Designing an antibody against programmed cell death protein 5

The target is programmed cell death protein 5 from a protostome animal. Its sequence is: MADDELQAIRAQRMAAMRQQQQQSQGDPSQAAQKQEDERKQQEDMKNSILSQVLNQSARARLNTIRIAKPEKAAMVENLLVNMARRGQIGGQLGENELKGLLEQVSQQTKQETTVKFDRRRAALDDEDDD

The site combines helical stretches around Ile49, Met83 to Arg86, and Leu101 with a glycine-rich loop running from Gly87 to Leu93. The binder is an antibody Fv, numbered sequentially along each chain, and it starts as: VH: EVQLQQSGAELVRPGASVKLSCTTSGFSITESSIHWVKQRPEQGLEWIGRLVPLLGITKYDPKFQGKATITVDTSSNTAYLHLSSLTSEDTAVYYCDGMGHAPWPEYWGPGTSVTVSS VL: DIVMTQSPSSLTVTTGEKVTMTCKSSQSLYLSSADINLLTWYQQKPGQSPKLLIYWASTRQSGVPDRFTGSGSGTDFTLSISGVQAEDLAVYYCQNTYSTIYTFGAGTKLELK

The predicted pose of the binder on its target:
Amino acid sequence: MADDELQAIRAQRMAAMRQQQQQSQGDPSQAAQKQEDERKQQEDMKNSILSQVLNQSARARLNTIRIAKPEKAAMVENLLVNMARRGQIGGQLGENELKGLLEQVSQQTKQETTVKFDRRRAALDDEDDD
Amino acid sequence: EVQLQQSGAELVRPGASVKLSCTTSGFSITESSIHWVKQRPEQGLEWIGRLVPLLGITKYDPKFQGKATITVDTSSNTAYLHLSSLTSEDTAVYYCDGMGHAPWPEYWGPGTSVTVSS
Amino acid sequence: DIVMTQSPSSLTVTTGEKVTMTCKSSQSLYLSSADINLLTWYQQKPGQSPKLLIYWASTRQSGVPDRFTGSGSGTDFTLSISGVQAEDLAVYYCQNTYSTIYTFGAGTKLELK
């Protein structure tokens, strides 16, 4: 009871402080702080969604992949977040579902790399003629 | 351009089975979840179920468990709705709906008419 | 299962009028981790497939006119059409995309006098 009233007072004070910060948006140092706060909020939202849609074993495996291949992990994480925001994931995914997703992302990465090598060879041939 | 194509109209007898198809064009079927929706003549939309090809997961409305089975062949960009033990209650138009994984455009197929008649 | 209840079942209006229809869900559709409501509105014109109109309760799909406005949160949602036009003759459906079973409402039929 008293804790609920204190939390309401704290929420009102935090809202007032946020409004005061918005009024200071023209300051370059305030703009840099706002940008960092938004990045942290986006990362916190991503982690919240991932914890909701991945079970513990799948999260542990994704964390291991993040250390070794951070770009691949980021692609998988963004895909999972987008699917969750469309309501396409019900309940929690396990390690088997994550393995399938990681495999499909790896196949797409191989195809994209092959196209880059072909474009690089064509560009080198053109520059040799110059 | 980007679209879903559905198989042609079916006229079938009670007790038979039918397999309807839905093929993506202009995008990979793995970029979306595939939903099947039933609409009986002059009636509302009934969600049957969906498959998420990228994850290999399916879910059905309990009313359609045992009646409907959704499968996919990703190499042909084609999803299928198999309906078994057909009755007059199964006479309807069946739509496939491709829901993209991001705030992706959503595409509906033109529908397949199934008529169950003795 | 989440039950979706739409009202009214039908509306008859004159062009240029504002119309409002409601959709109520038996459970909240609010996804707190993403701060969105997983409620979708569709328009189905006679003889056509359904068309996505509004997603996340209030976000218009690309190409949808500004006269269509979605609002609400949790369990209570509203679709409004300001200045109804002849091409808006359709049945409007809401759908929950929160649960794994994506139930539709029964629809609201919009007719012109």

Every structure and effect described here comes from a model's prediction of the interface, not from measurement. Each mutant is built on the running best and compared with it.

1. What happens with heavy-chain Ser33His/His101Val and light-chain Ser33Leu? The mutant ranks far lower and is set aside. In the starting design, heavy-chain His101 lies against target Met83 and hydrogen-bonds to Gln88, which heavy-chain Ser33 just grazes. Light-chain Ser33 hydrogen-bonds to target Gln52. Valine and leucine cannot make side-chain hydrogen bonds, which may matter, but the model finds no reliable placement to confirm it.

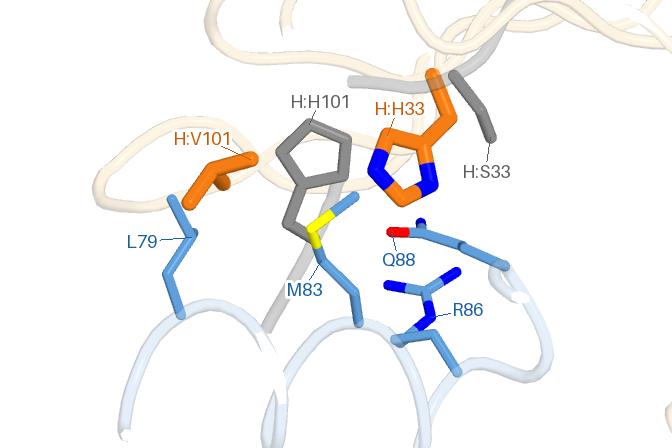
Heavy-chain His101Val and Ser33His are laid onto the earlier pose near target Met83 and Gln88, with old side chains gray, new ones orange and target residues blue. Only one of the repeated predictions is pictured each time, with dashes for its possible hydrogen bonds; the text goes by what most predictions agree on, which may be fewer bonds.

2. How does heavy-chain Leu54Arg fare with light-chain Ala34Val/Leu38Arg? The modelled interaction gets much weaker, and the new arrangement is uncertain. Heavy-chain Leu54 rests on target Leu101 and Gln104, while the light-chain positions both sit at the edge of target Arg85. Arginines could put charge on an oily patch and beside a like charge, though no swap can be blamed individually.

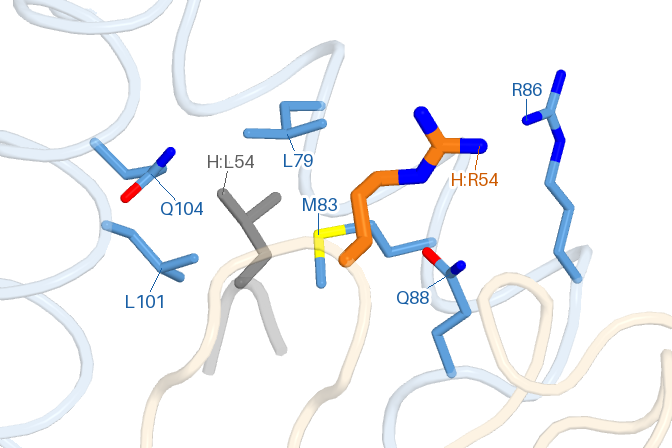
Heavy-chain Leu54Arg is shown with target Met83, Leu101 and Gln104.

3. What about heavy-chain Leu55Phe/Ala102Leu with light-chain Ser33Val? This mutant scores below the running best, with no trustworthy pose. Heavy-chain Leu55 nestles among target Met83, Leu93 and Leu101, heavy-chain Ala102 meets target Asn82, and light-chain Ser33 lies against target Ser48 and Ile49. Every replacement is bulkier, so crowding is one possible explanation.

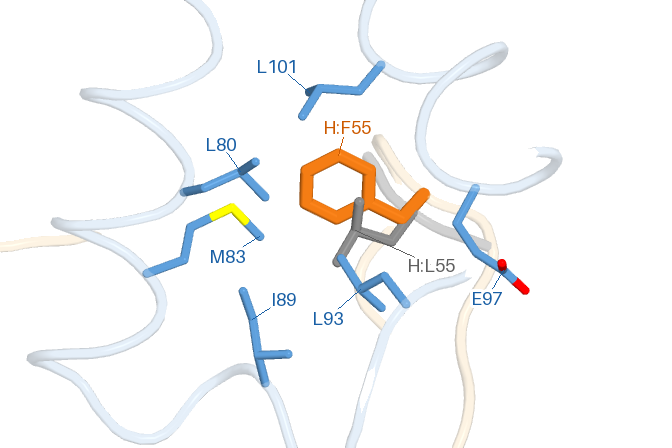
Heavy-chain Leu55Phe is laid onto the earlier pose among target Met83, Leu93 and Leu101.

4. Where does heavy-chain Val52Leu/Leu54Arg with light-chain Ser33Ala land? It ranks lower, and the model cannot settle where it sits. Heavy-chain Val52 only skims target Met83 and Gln88, and alanine removes the light-chain hydroxyl near target Gln52. Heavy-chain Arg54 has now appeared in two losing mutants, which suggests, without proving, that target Leu101 prefers a nonpolar neighbour.

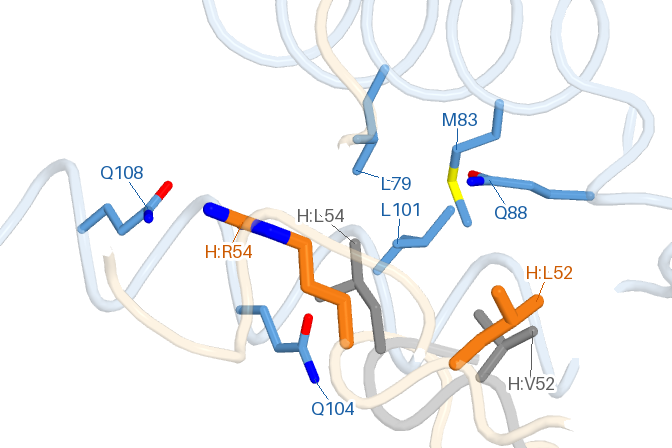
Heavy-chain Leu54Arg and Val52Leu are shown with target Met83, Gln88 and Leu101.

5. What follows from heavy-chain Ser33Phe/Glu106Ile and light-chain Ala34Tyr? By the model, this mutant is far less likely to bind. Isoleucine cannot keep the salt bridge between heavy-chain Glu106 and target Arg86. Aromatic rings also replace small side chains near target Gln88 (heavy-chain 33) and Ile49 (light-chain 34). Lost charge pairing or added bulk could be responsible, but the pose is too uncertain to say.

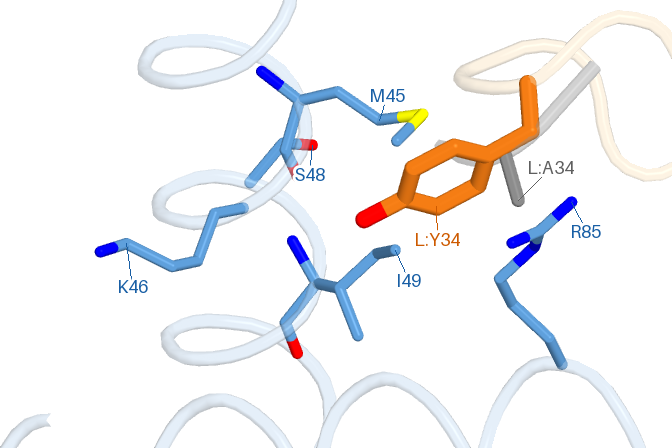
Light-chain Ala34Tyr is laid onto the earlier pose near target Met45, Ile49 and Arg85.

6. What does light-chain Trp56Gln do alone? The swap is predicted to be tolerated, with about the same rank. Tryptophan lies along target Arg85 and hydrogen-bonds to its backbone. Glutamine gives up the packing but keeps the bond, while light-chain Ala34 gains contact with target Ile49. The ring therefore seems dispensable when another donor takes over. With no gain, the starting design remains the running best.

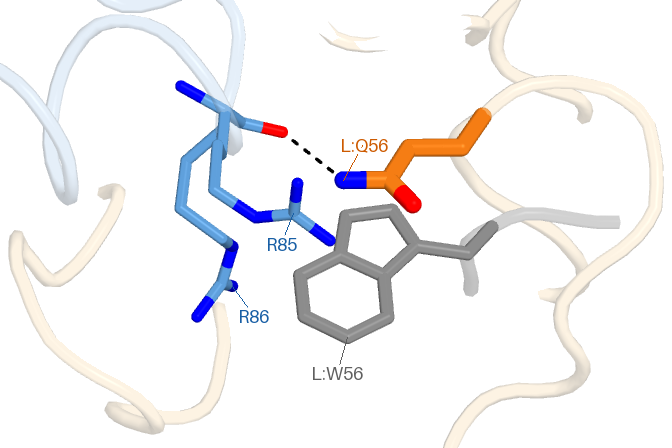
Light-chain Trp56Gln is shown beside target Arg85 and Arg86.

7. And heavy-chain Met99Glu? It is predicted to be severely damaging, leaving no dependable pose. Heavy-chain Met99 hydrogen-bonds to target Gln88 through its own backbone, which glutamate could also do, so that contact does not explain the loss. Perhaps a charge is hard to bury here, or it disturbs the third heavy-chain loop.

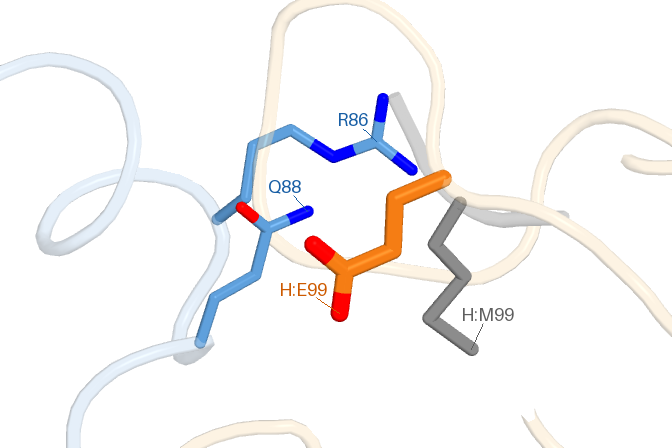
Heavy-chain Met99Glu is laid onto the earlier pose near target Arg86 and Gln88.

8. What comes of light-chain Leu31Trp? The modelled interaction gets stronger, and this mutant becomes the running best. Leucine hardly reaches target Gln52 and Ala84. Tryptophan spreads across target Ile49, Gln52, Ala84 and Arg85, and hydrogen-bonds to Gln52. Its broad ring and NH donor appear to suit this partly oily, partly polar surface. Elsewhere, heavy-chain Leu55 picks up target Ile89, and light-chain Ser33 trades packing against target Ser48 for a hydrogen bond.

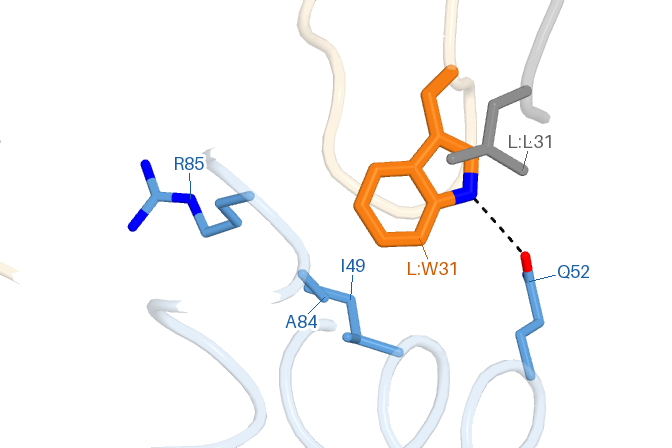
Light-chain Leu31Trp is shown with target Ile49, Gln52, Ala84 and Arg85.

9. How do heavy-chain Ser33Ala/Gly100Ser and light-chain Tyr102Trp compare? They score above the running best and are all carried forward. Light-chain Trp102 keeps tyrosine's hydrogen bond to the backbone of target Gly87 and also lies against that residue, whose lack of a side chain lets a ring come close. Heavy-chain Ala33 touches target Gln88, as serine did. Heavy-chain Ser100 keeps the backbone bond to target Arg86 but loses the one to Gln88, and heavy-chain Ala102 leaves target Asn82. The added ring contact is a plausible source of the gain, though it is not tested alone.

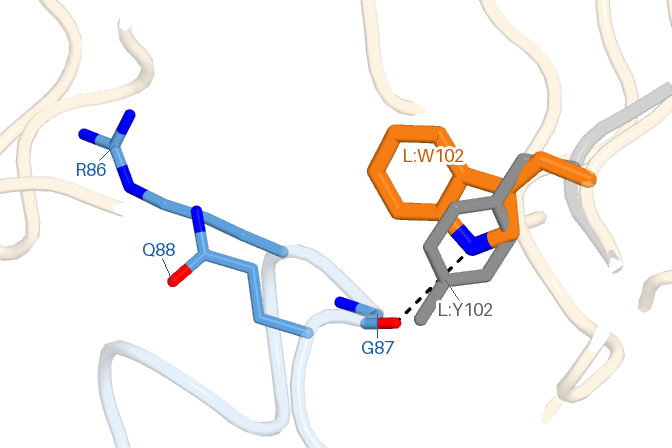
Light-chain Tyr102Trp is shown near target Gly87 and Gln88, with the old binder laid onto the new pose.

10. What if heavy-chain Ser100Gly and light-chain Trp31Leu/Trp102Tyr restore the original residues? The mutant ranks much lower, so the running best stands. The pose shifts, and heavy-chain Gly100 regains its bond to target Gln88. However, light-chain Leu31 loses the broad contact around target Gln52, light-chain Tyr102 keeps only its bond to target Gly87, and light-chain Ser33 lets go of target Ser48. This supports the value of the rings, and shows that heavy-chain Ala33 alone does not preserve the gains.

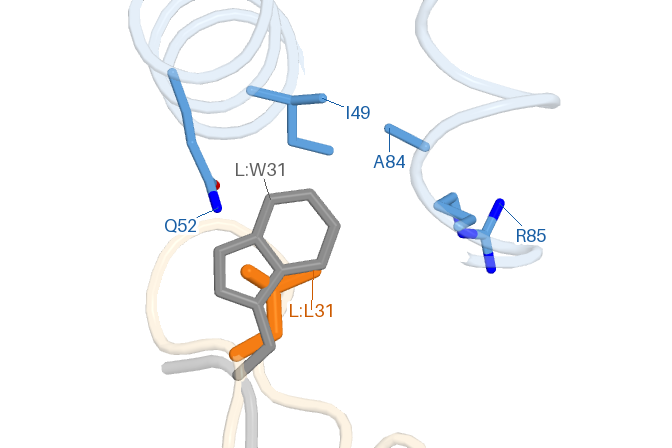
Light-chain Trp31Leu is shown with target Ile49, Gln52, Ala84 and Arg85.

11. How does the model judge heavy-chain Leu54Pro? The mutant scores far below the running best and has no convincing placement. Leucine at this point covers target Met83, Leu101 and Gln104. Proline is shorter and constrains the backbone, so it may lose that reach or bend the loop. Together with the arginine mutants, this suggests that the position wants leucine's nonpolar reach.

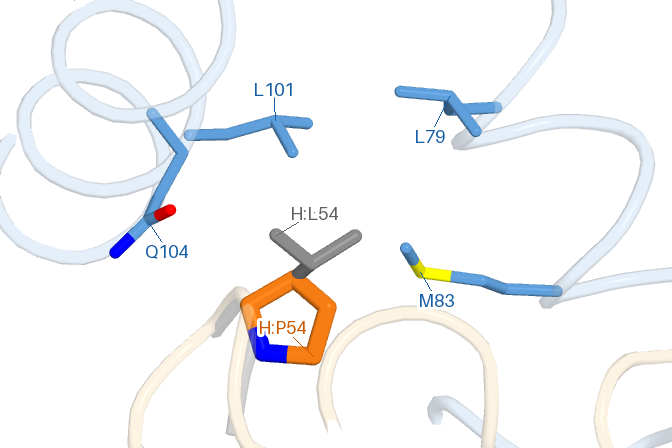
Heavy-chain Leu54Pro is laid onto the earlier pose near target Met83, Leu101 and Gln104.

12. What is the effect of heavy-chain Arg50His/Ser100Trp with light-chain Asp35Asn? Predicted binding gets much weaker, and the antibody adopts a different pose. Heavy-chain Arg50 lies against target Gln88 and bonds to its backbone, whereas histidine simply rests on Gly87. Heavy-chain Trp100 loses the backbone bond to target Arg86 and merely brushes Gly90 and Gly91. Light-chain Asn35 gives up a salt bridge with target Arg10 and meets Gln108 instead. The hold on the target's loop seems to be disrupted, but the swaps cannot be separated.

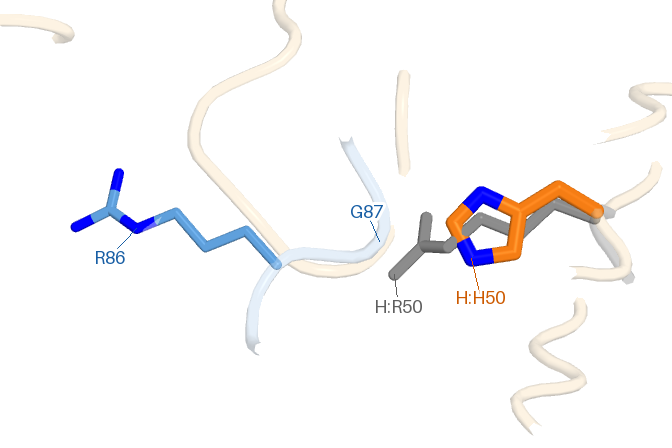
Heavy-chain Arg50His is shown near target Arg86 and Gly87, with the old binder laid onto the new pose.

13. Where do heavy-chain Glu31Asn/Pro105Asp and light-chain Ser33Ala leave the design? It ranks higher and becomes the running best. Heavy-chain Asn31 hydrogen-bonds to target Gln108, where glutamate had no lasting contact. Heavy-chain Asp105 makes a backbone bond to target Arg86, which proline scarcely touched, and heavy-chain His35 gains a bond to target Gln88. Light-chain Ala33 exchanges hydrogen bonds with target Ser48 and Gln52 for packing against Ser48 and Ile49. The new bonds may outweigh those lost, but the credit belongs to the set. This same alanine appeared in the fourth mutant, so its hydroxyl loss need not have caused that decline.

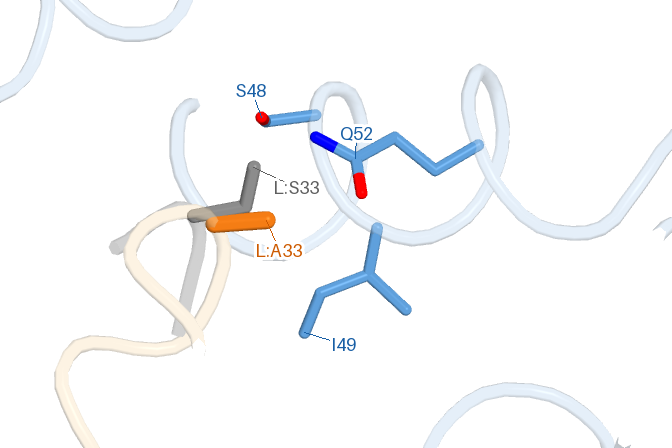
Light-chain Ser33Ala is shown near target Ser48, Ile49 and Gln52, with the old binder laid onto the new pose.

14. What does heavy-chain Ala102Ser change? The rank is essentially unchanged, and the swap is not kept. Neither side chain makes a persistent contact with the target, so the added hydroxyl apparently has nothing there to engage.

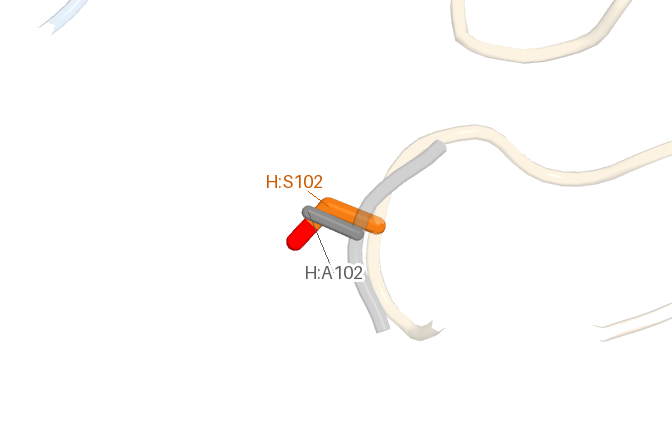
Heavy-chain Ala102Ser is shown, with no target residue close enough to be drawn.

The best design overall is the thirteenth mutant, which ranks far above the start and has a confidently predicted interface. It carries heavy-chain Glu31Asn/Ser33Ala/Gly100Ser/Pro105Asp and light-chain Leu31Trp/Ser33Ala/Tyr102Trp, giving: VH: EVQLQQSGAELVRPGASVKLSCTTSGFSITNSAIHWVKQRPEQGLEWIGRLVPLLGITKYDPKFQGKATITVDTSSNTAYLHLSSLTSEDTAVYYCDGMSHAPWDEYWGPGTSVTVSS VL: DIVMTQSPSSLTVTTGEKVTMTCKSSQSLYWSAADINLLTWYQQKPGQSPKLLIYWASTRQSGVPDRFTGSGSGTDFTLSISGVQAEDLAVYYCQNTYSTIWTFGAGTKLELK

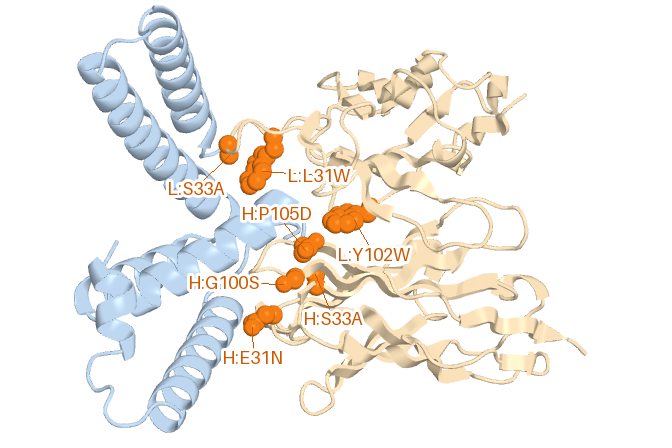
The final complex shows the target in pale blue and the binder in pale orange, with side chains that differ from the start as orange spheres.

So what does this target want? The predictions favor a broad ring with a hydrogen-bond donor at light-chain 31, spanning target Ile49, Gln52 and Ala84. This is the only gain traced to a single swap. They also favor keeping leucines at heavy-chain 54 and 55, over target Leu101, Met83 and Leu93.

Around target Arg85 to Gln88, the favored design relies on hydrogen bonds from heavy-chain His35 and Arg50, the backbones of heavy-chain Ser100 and Asp105, and light-chain Trp56 and Trp102. Glutamine can stand in at light-chain 56, at least in the starting design. Heavy-chain His101 adds contact with target Asn82 and Met83, and heavy-chain Asn31 reaches target Gln108. Small side chains appear to suit position 33 of both chains.

The clearest things to avoid, by the model, are glutamate at heavy-chain 99 and proline at heavy-chain 54. Arginine at heavy-chain 54, histidine at heavy-chain 50, and bulk at heavy-chain 100 or either position 33 are also suspect, though each is tested only alongside other swaps.